# Sequence variants of a 90-residue minibinder against an archaeal CRM domain-containing protein

The target was a CRM domain-containing protein from Archaea; the sequence used may be a single domain of it.

Target sequence: MSHQNEFKKVLLSSPHATLGKKGITEEFILHVQHLLKKYKIIKIKMLKSIATKTNIRSIAEQITNSTNSILLDVRGKTIIISKKKINKGN

Starting binder sequence: EEEGEEEEEIFGVKLNAYAAKDKILFFGQNEEGSVYASIDKNASEEEIYEFAERVTKRIAEENNMKLSKKEKRRLIRVIFRMLMKIVESQ

Predicted complex (target, then binder):
Amino acid sequence: MSHQNEFKKVLLSSPHATLGKKGITEEFILHVQHLLKKYKIIKIKMLKSIATKTNIRSIAEQITNSTNSILLDVRGKTIIISKKKINKGN
Amino acid sequence: EEEGEEEEEIFGVKLNAYAAKDKILFFGQNEEGSVYASIDKNASEEEIYEFAERVTKRIAEENNMKLSKKEKRRLIRVIFRMLMKIVESQ
């Protein structure tokens, strides 16, 4: 399946994970890493109590930096991220 | 892996657990919130039961669930069984 088709599927799907009230914890990061291994592209929803319009990109950067992943999309209080490919020369 | 992953749904909360390195990762989520927690995979049966009690309390509080005493006992037992299955499969 092409990356664009998989992205469109994920864009229209329910979130794979939700960032909870405690924010970005070690357990959350481990879980996101697990999901990326399983699905390659995932959607993460953020609760209103955690994310605002002003901090959503900062939270997204913290997640992608901690999981060594790529930010593909930011819409409202959701983000779509993907795993990096090895030896791709990113 | 899929073989080491436990999934349950009860009282409208989705529960997942799996082994990750030296830990068992657990999460419970509904539309209102998500709880992520972990326990050492070498934890004793007593420690796993106490963990099930703690995460049940957190799920009720952070996911805005009003559970009866009977429902809490059931949720504790479900979580305990999920974690014991993972420990026994290691």
């Amino acid at each position: 399946m092409s990356h664009q088709n998989e992205f469109k599927k994920v864009l229209l799907s329910s979130p794979h994970a939700t960032l909870g009230k405690k924010g970005i914890t070690e357990e959350f990061i481990l879980h996101v890493q697990h999901l990326l291994k399983k699905y390659k592209i995932i959607k993460i929803k953020m609760l209103k109590s955690i994310a605002t319009k002003t901090n959503i990109r900062s939270i997204a950067e913290q997640i992608t930096n901690s999981t060594n992943s790529i930010l593909l999309d930011v819409r409202g209080k959701t983000i779509i991220i993907s795993k990096k490919k090895i030896n791709k020369g990113n | 892996e899929e073989e080491g992953e436990e999934e349950e749904e009860i009282f409208g909360v989705k529960l997942n657990a799996y082994a990750a390195k030296d830990k068992i990762l657990f999460f419970g989520q509904n539309e209102e919130g998500s709880v992520y927690a972990s326990i050492d995979k070498n934890a004793s049966e007593e420690e796993i039961y106490e963990f099930a009690e703690r995460v049940t309390k957190r799920i009720a509080e952070e996911n805005n669930m009003k559970l009866s005493k009977k429902e809490k006992r059931r949720l504790i037992r479900v979580i305990f069984r999920m974690l014991m299955k993972i420990v026994e499969s290691q």

No binder described here was made or tested: the structures and the binding outcomes are all computed predictions.

## 1. Q29→V, R58→M and E62→P

Three binder positions changed at once. Q29, in strand 3, made marginal contact with target T18. R58 and E62 both sat in helix 1: R58 only grazed target K22, while E62 lay against the same lysine. Introducing the three mutations together was predicted to lower affinity for the target by a large margin, so the starting design remained the running best. No reliable complex was predicted, so the new contacts are unknown. A likely contribution was the loss of the negative charge of E62 beside a lysine, though proline is also a poor fit within a helix.

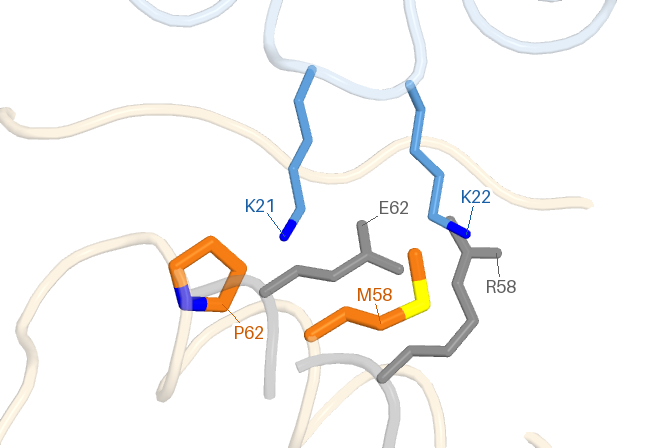
Close-up of E62→P and R58→M, with the old side chains in gray, the new ones in orange and target residues K21 and K22 in blue. Only one of the repeated predictions is pictured each time, with dashes for its possible hydrogen bonds; the discussion ignores those that don't recur across predictions.

## 2. E5→A, G33→R and S38→A

E5, in strand 1 of the binder, lightly touched target H34 and K38. G33, in strand 4, was at the margin of target L47. S38, also in strand 4, hydrogen-bonded to target E27 and rested against it. The triple variant looked like a much worse binder than the running best in the predictions, and none of its mutations was kept. Again the model gave no trustworthy complex. Alanine cannot replace the side-chain hydrogen bond of S38, nor the charge of E5 near K38, and either loss may have mattered; the variant does not separate them from G33→R.

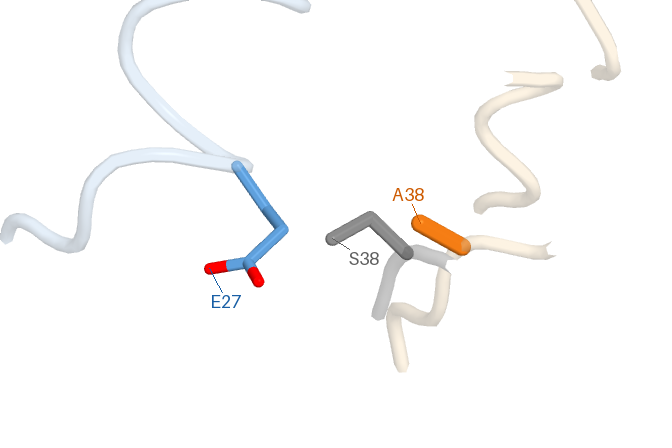
Close-up of S38→A with target residue E27.

## 3. F27→L, E32→G and E62→D

F27, in strand 3, packed against target H31. E32, in a binder loop, made slight contact with target L47. E62, in helix 1, packed on target K22. Predicted binding strength for this variant was higher than for the running best, so all three mutations were carried forward. L27 still packed on H31, and G32 still only brushed L47. D62 kept its negative charge and now lay against K21, while a salt bridge between binder E2 and target K38 disappeared. The listed contacts do not show a clear source for the gain, and the three mutations were not tested apart.

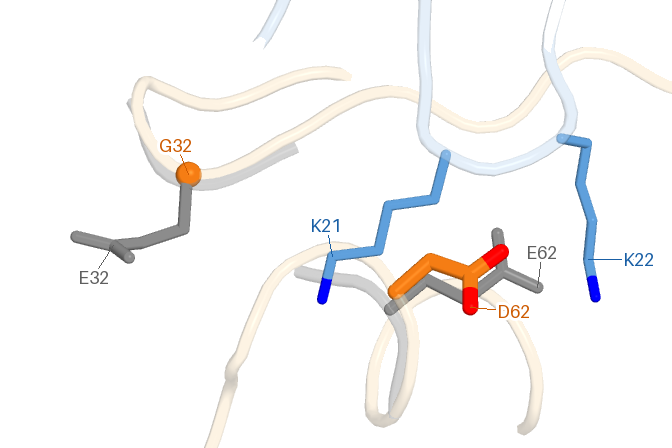
Close-up of E62→D and E32→G with target residues K21 and K22.

## 4. N16→E, Y18→F and E31→D

N16, in strand 2, had no steady contact with the target. Y18, in the same strand, hydrogen-bonded to target H31 and packed on H31 and H34. E31, in a loop, slightly touched target K45. With these mutations introduced, binding was predicted to weaken greatly, and the running best stayed as it was. F18 kept the packing on both histidines without the hydrogen bond, E16 grazed them, and D31 touched K45 and L47. Binder E5 and E7 gained salt bridges with K38, and the Q29 side chain gained a hydrogen bond to the backbone of T18, but L25 lost its packing on H31. These contacts do not account for so large a loss.

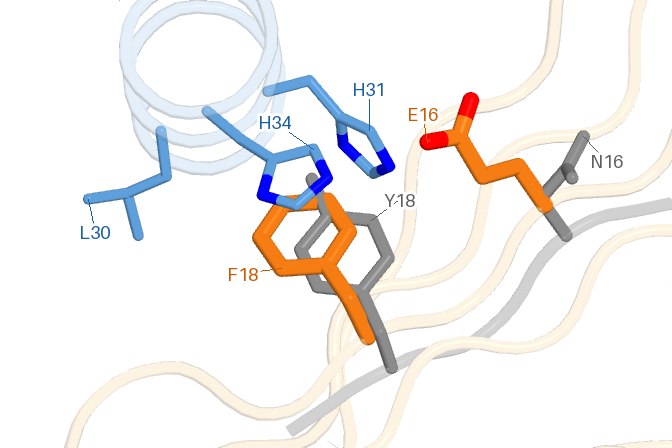
Close-up of Y18→F and N16→E with target residues L30, H31 and H34.

## 5. Y18→F, A20→S and L27→S

The Y18 mutation was introduced again, in new company. Y18 still hydrogen-bonded to target H31 and packed on H31 and H34; A20, also in strand 2, had no steady target contact; L27, in strand 3, packed on H31. The combination was expected to strengthen the complex with the target, and all three mutations entered the running best. F18 preserved the aromatic packing on both histidines, and S27 hydrogen-bonded to H31. The same new contacts from E5, E7 and Q29 appeared as in the previous variant, so they cannot by themselves explain the gain. A polar S27 beside a histidine may have helped, but no variant isolated it.

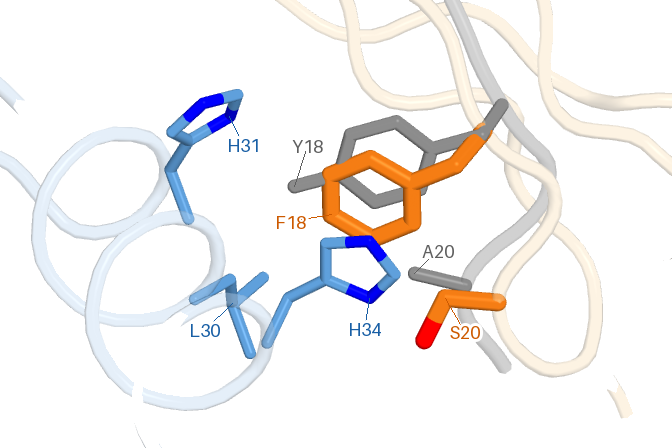
Close-up of Y18→F and A20→S with target residues L30, H31 and H34.

## 6. G4→I, F18→H and N63→T

G4, in strand 1, and N63, in helix 1, had no steady contact with the target. F18, in strand 2, packed on target H31 and H34. Introducing these mutations was predicted to lower affinity, and they were dropped. H18 packed only on H34, and binder L25 lost its packing on E27. E3 gained a hydrogen bond to H34 and a salt bridge with K37, evidently without making up the difference. The smaller, more polar ring of histidine probably covered the target's histidines less well than phenylalanine.

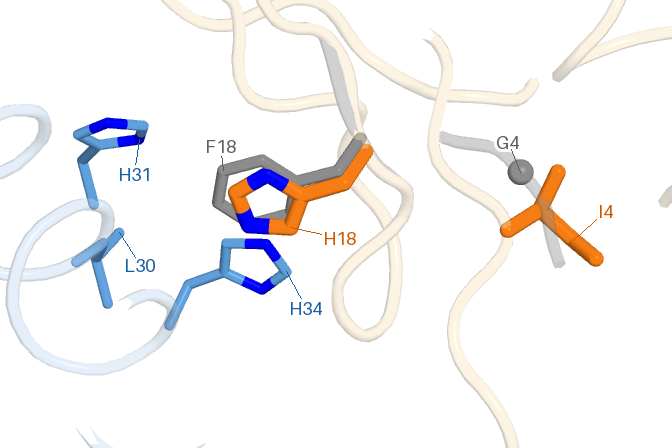
Close-up of F18→H and G4→I with target residues L30, H31 and H34.

## 7. A19→L, G32→D and Y36→H

A19, in strand 2, had no steady target contact, and G32, in the loop, only skimmed L47. Y36, in strand 4, was more deeply involved: its side chain hydrogen-bonded to the backbone of target T18, and its ring packed on T18, E27, F28 and H31. The variant looked like neither a better nor a worse binder in the predictions, and the running best was retained. H36 still packed on E27, F28 and H31 and exchanged the T18 hydrogen bond for one to H31. Q29 gained contacts with H16 and A17, while D62 lost a salt bridge with K22. An aromatic, polar replacement probably preserved most of what tyrosine did.

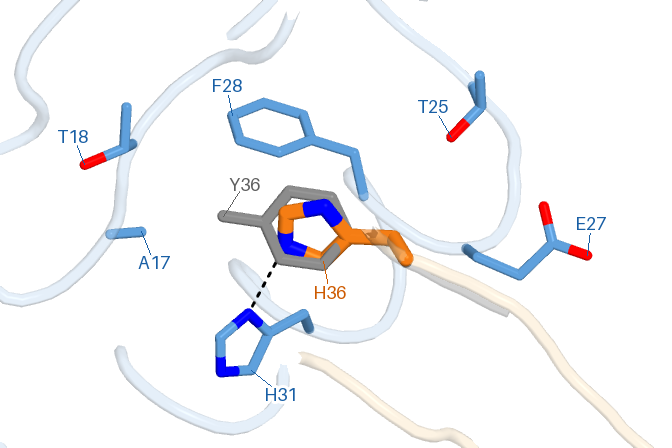
Close-up of Y36→H with target residues A17, T18, T25, E27, F28 and H31.

## 8. E7→M, K23→E and A37→T

E7, in strand 1, formed a salt bridge with target K38. K23, in strand 3, made marginal contact with target E26, and A37, in strand 4, did the same with E27. Predicted binding strength was far lower than for the running best, and the mutations were discarded. M7 had no steady target contact, E23 grazed L30 and T37 still only brushed E27. L25 and S38 also lost their contacts with E27. Replacing an acid that faced a lysine with an uncharged side chain was a plausible cause, although K23→E also reversed a charge near E26.

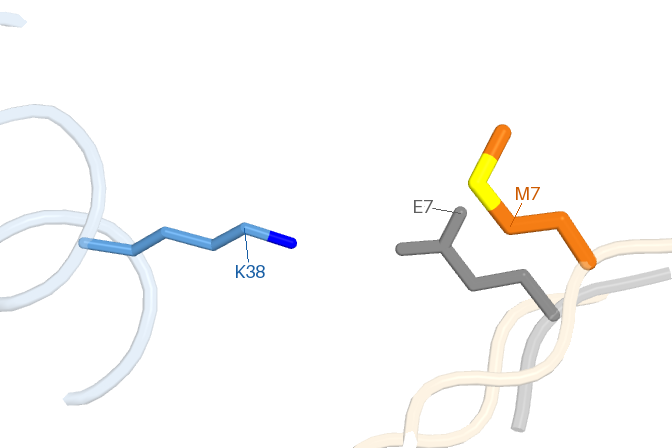
Close-up of E7→M with target residue K38.

## 9. N30→S, Y36→F and D62→E

N30, in strand 3, lightly touched target T18. Y36 hydrogen-bonded to the T18 backbone and packed on T18, E27, F28 and H31. D62, in helix 1, formed a salt bridge with target K22. With these mutations introduced, predicted binding stayed about the same, and the running best was unchanged. F36 kept its packing on E27, F28 and H31 but lost the hydrogen bond, S30 still grazed T18, and E62 packed on K21. The retained aromatic ring and the retained negative charge probably compensated for the lost polar contacts.

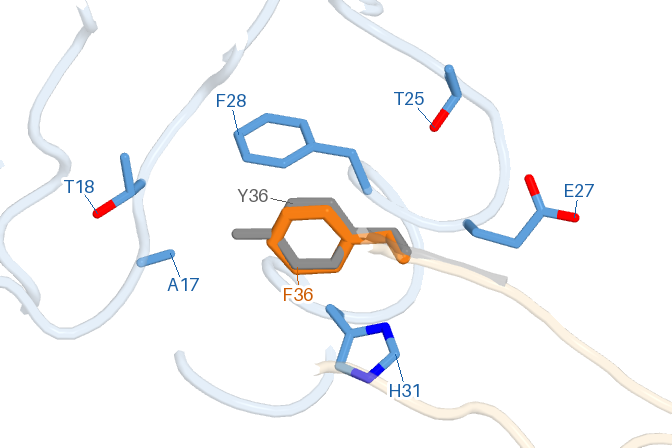
Close-up of Y36→F with target residues A17, T18, T25, E27, F28 and H31.

## 10. E5→D, K14→T and Y36→F

E5, in strand 1, hydrogen-bonded to target H34 and formed a salt bridge with K38. K14, in strand 2, had no steady target contact. Y36 made the same contacts as before. This combination was expected to leave the complex essentially unchanged, and it was not adopted. D5 kept the hydrogen bond to H34 but not the salt bridge, and E7 lost its salt bridge with K38 too. F36 again kept the main packing without the T18 hydrogen bond. Acids remained at positions 5 and 7, so some attraction to K38 may have persisted without a close salt bridge.

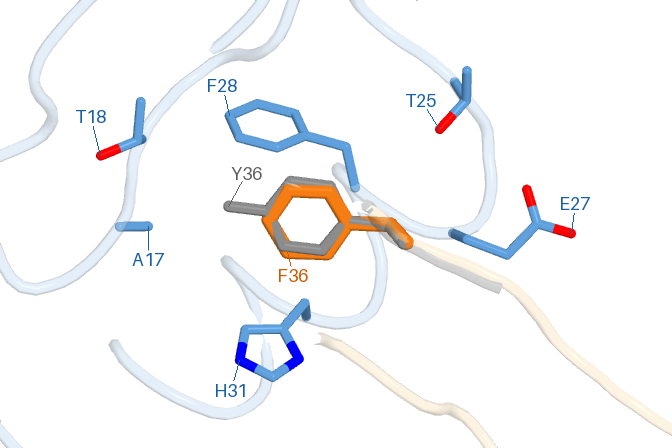
Close-up of Y36→F with target residues A17, T18, T25, E27, F28 and H31.

## 11. E7→Y, S38→H and R58→D

E7 formed a salt bridge with target K38, S38 hydrogen-bonded to and packed on target E27, and R58 made slight contact with K22. Introducing the three mutations was predicted to lower affinity, and the running best stood. Y7 and D58 had no steady target contact. H38 packed on E27 and L30 but lost the hydrogen bond, and E5 lost its hydrogen bond to H34. The extra bulk at position 38 evidently did not offset the losses, among which the missing charge at position 7 was a likely contributor.

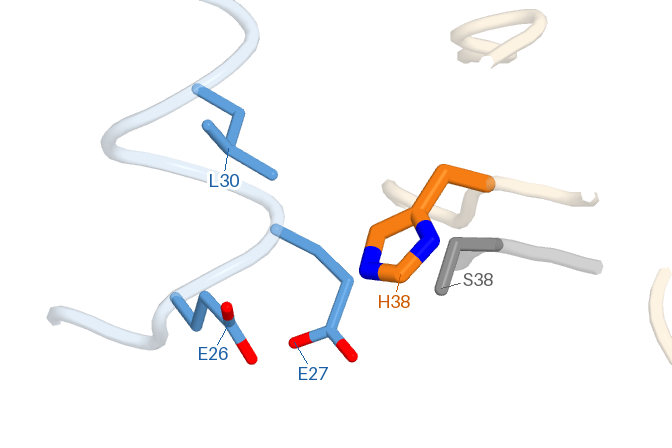
Close-up of S38→H with target residues E26, E27 and L30.

## 12. E5→L, L25→H and R58→Y

E5 hydrogen-bonded to target H34 and paired with K38. L25, in strand 3, packed on target E27 and L30, and R58 grazed K22. The variant looked like a far worse binder than the running best in the predictions, and nothing was carried forward. L5 barely reached K38, H25 packed only on L30, Y58 had no steady contact, and S38 lost its packing on E27. Two changes of character probably hurt: a greasy side chain replaced an acid near a lysine, and a polar one replaced leucine beside L30. Their shares cannot be separated.

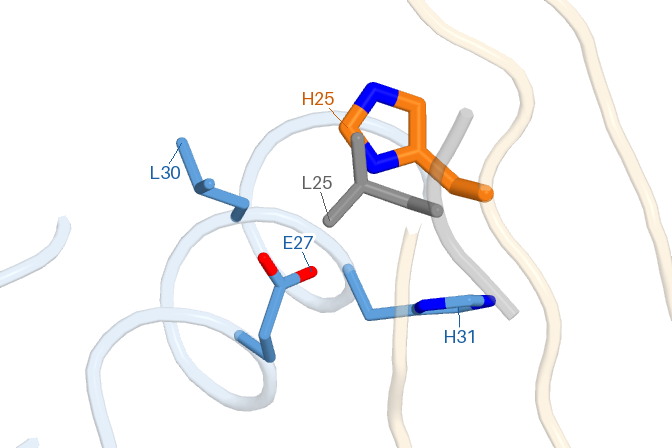
Close-up of L25→H with target residues E27, L30 and H31.

## 13. E7→D, E31→D and N63→T

E7 formed a salt bridge with target K38. E31, in the loop, contacted target K45 twice, through a backbone hydrogen bond and a side-chain salt bridge. N63, in helix 1, had no steady target contact. Predicted binding strength was higher than for the running best, and all three mutations were carried forward. D7 only grazed K38, and D31 kept the backbone hydrogen bond without the salt bridge. T63 remained without steady contact, while the Q29 side chain gained a hydrogen bond to the backbone of H16. That bond may have helped, but the contacts do not fully explain the gain.

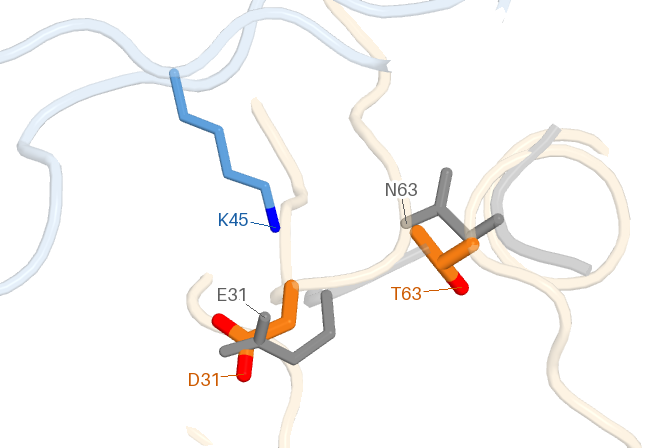
Close-up of E31→D and N63→T with target residue K45.

## 14. N16→E, L25→I and Y36→H

N16, in strand 2, lightly touched target H31. L25 packed on target E27, L30 and H31. Y36 hydrogen-bonded to the T18 backbone and packed on E27, F28 and H31. With these mutations introduced, binding was predicted to stay about the same, and the running best was kept. E16 and H36 each hydrogen-bonded to H31, and H36 kept the packing of tyrosine. I25 packed on E27 and L30 but not H31, and S27 lost its hydrogen bond to H31. Isoleucine, similar in size and greasiness to leucine, was probably an acceptable substitute.

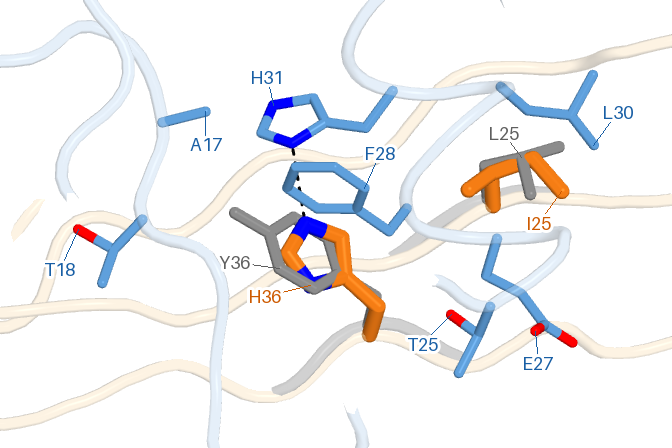
Close-up of Y36→H and L25→I with target residues A17, T18, T25, E27, F28, L30 and H31.

## 15. G4→Q, N16→E and G32→D

G4 had no steady target contact, N16 slightly touched H31, and G32 skimmed L47. The combination was expected to weaken the complex with the target, and the running best remained in place. E16 hydrogen-bonded to and packed on H31, yet E5 lost its packing on H34. Q4 made no steady contact, and D32 still only skimmed L47. The added contact at H31 evidently did not bring a net gain, and the contacts do not identify which mutation was responsible.

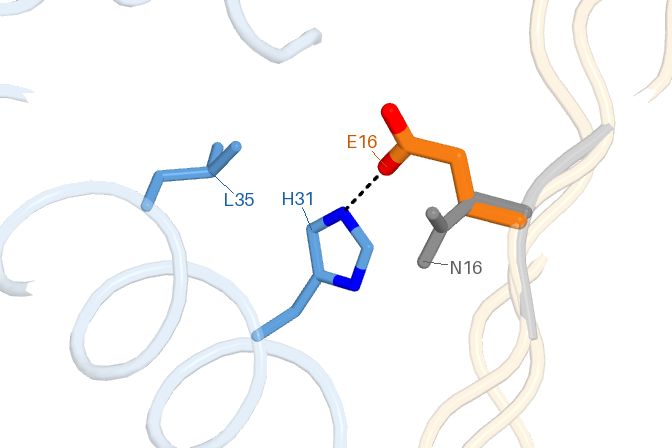
Close-up of N16→E with target residues H31 and L35.

## 16. N16→Y, D31→E and E61→R

N16 grazed target H31, D31 made a backbone hydrogen bond to K45, and E61, in helix 1, marginally touched K21. Introducing these mutations was predicted to lower affinity, so they were set aside. Y16 hydrogen-bonded to and packed on H34, where E5 lost its packing, and E31 kept the backbone hydrogen bond. R61 placed a positive charge close to target K22, as did R58. Repulsion between these like charges was a plausible cause.

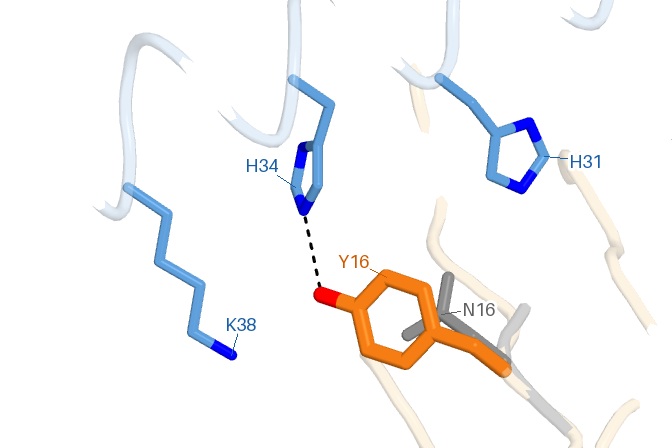
Close-up of N16→Y with target residues H31, H34 and K38.

## 17. L25→M, S27→P and D62→N

L25 packed on target E27, L30 and H31; S27 hydrogen-bonded to and packed on H31; D62 packed on K21 and formed a salt bridge with it. The variant looked like a far worse binder than the running best in the predictions, and it was rejected. The binder shifted on the target. M25 packed only on E27, P27 lost the hydrogen bond, and N62 had no steady contact. Hydrogen bonds from Q29 to the backbone of H16 and T18, and from the D31 backbone to K45, were also lost. Asparagine carries no charge to attract K21, and proline cannot supply serine's hydroxyl; either may have contributed.

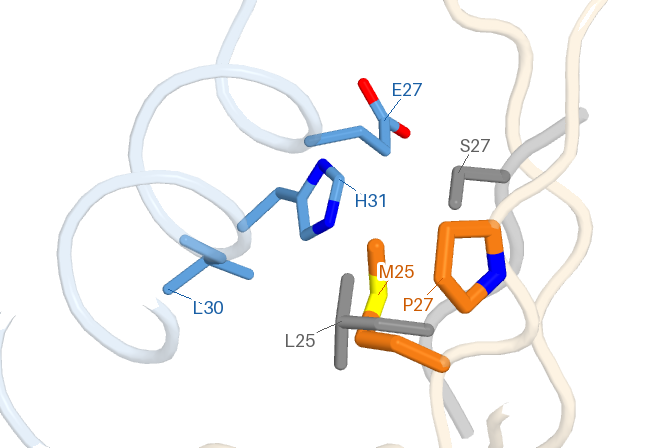
Close-up of L25→M and S27→P with target residues E27, L30 and H31.

## 18. L25→I, D31→E and Y36→H

L25 packed on target E27, L30 and H31, D31 made its backbone hydrogen bond to K45, and Y36 joined the T18 backbone and packed on E27, F28 and H31. Predicted binding strength was level with the running best, which therefore stayed. I25 kept E27 and L30, E31 kept its backbone hydrogen bond, and H36 kept the packing while hydrogen-bonding to H31. S27 lost both of its contacts with H31. The new hydrogen bond from H36 may have balanced that loss.

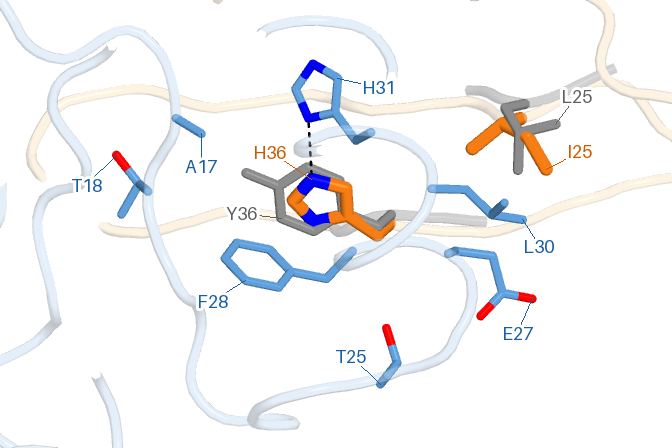
Close-up of Y36→H and L25→I with target residues A17, T18, T25, E27, F28, L30 and H31.

## Final design and what the target favors

The overall best was the variant from section 13, predicted to bind far better than the starting design. It differed from the start by E7→D, Y18→F, A20→S, F27→S, E31→D, E32→G, E62→D and N63→T.

Final binder sequence: EEEGEEDEEIFGVKLNAFASKDKILFSGQNDGGSVYASIDKNASEEEIYEFAERVTKRIAEDTNMKLSKKEKRRLIRVIFRMLMKIVESQ

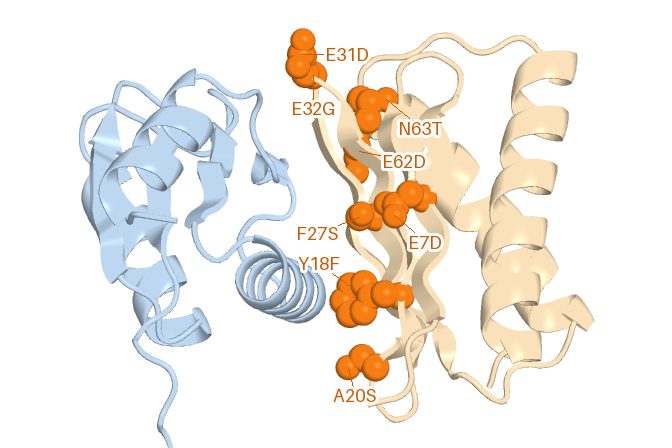
The whole final complex, with the target in pale blue, the binder in pale orange and the side chains that differ from the start as orange spheres.

The predictions favored a binder that covers the target's E27, L30, H31 and H34 with a mixed greasy and polar surface, and places acids near its lysines. Most mutations came in groups, so these lessons are tendencies.

Position 36 called for an aromatic ring against E27, F28 and H31: tyrosine, phenylalanine and histidine were predicted to perform about equally. Position 18 suited phenylalanine packed on H31 and H34, while histidine appeared in a weaker variant. At position 25, leucine or isoleucine was favored, and histidine and methionine both appeared in much weaker variants. Serine served at position 27, near H31, and at position 38, near E27; proline at the former and alanine or histidine at the latter accompanied losses.

Acids were favored at positions 5 and 7, near K38, and at position 62, near K21 and K22. Aspartate and glutamate were both tolerated at these sites, even when a close salt bridge was lost, whereas every variant with an uncharged replacement there was predicted to be weaker. Position 31 accepted either acid, with its backbone bonded to K45. Q29, reaching the backbone of H16 and T18, was best retained, though its one replacement was never isolated.

The main things to avoid were added positive charge near K21 and K22, and greasy side chains in place of the acids near K38. Extra contacts were no guarantee: mutations at N16 gained contact with H31 or H34, yet no variant carrying one was predicted to improve binding.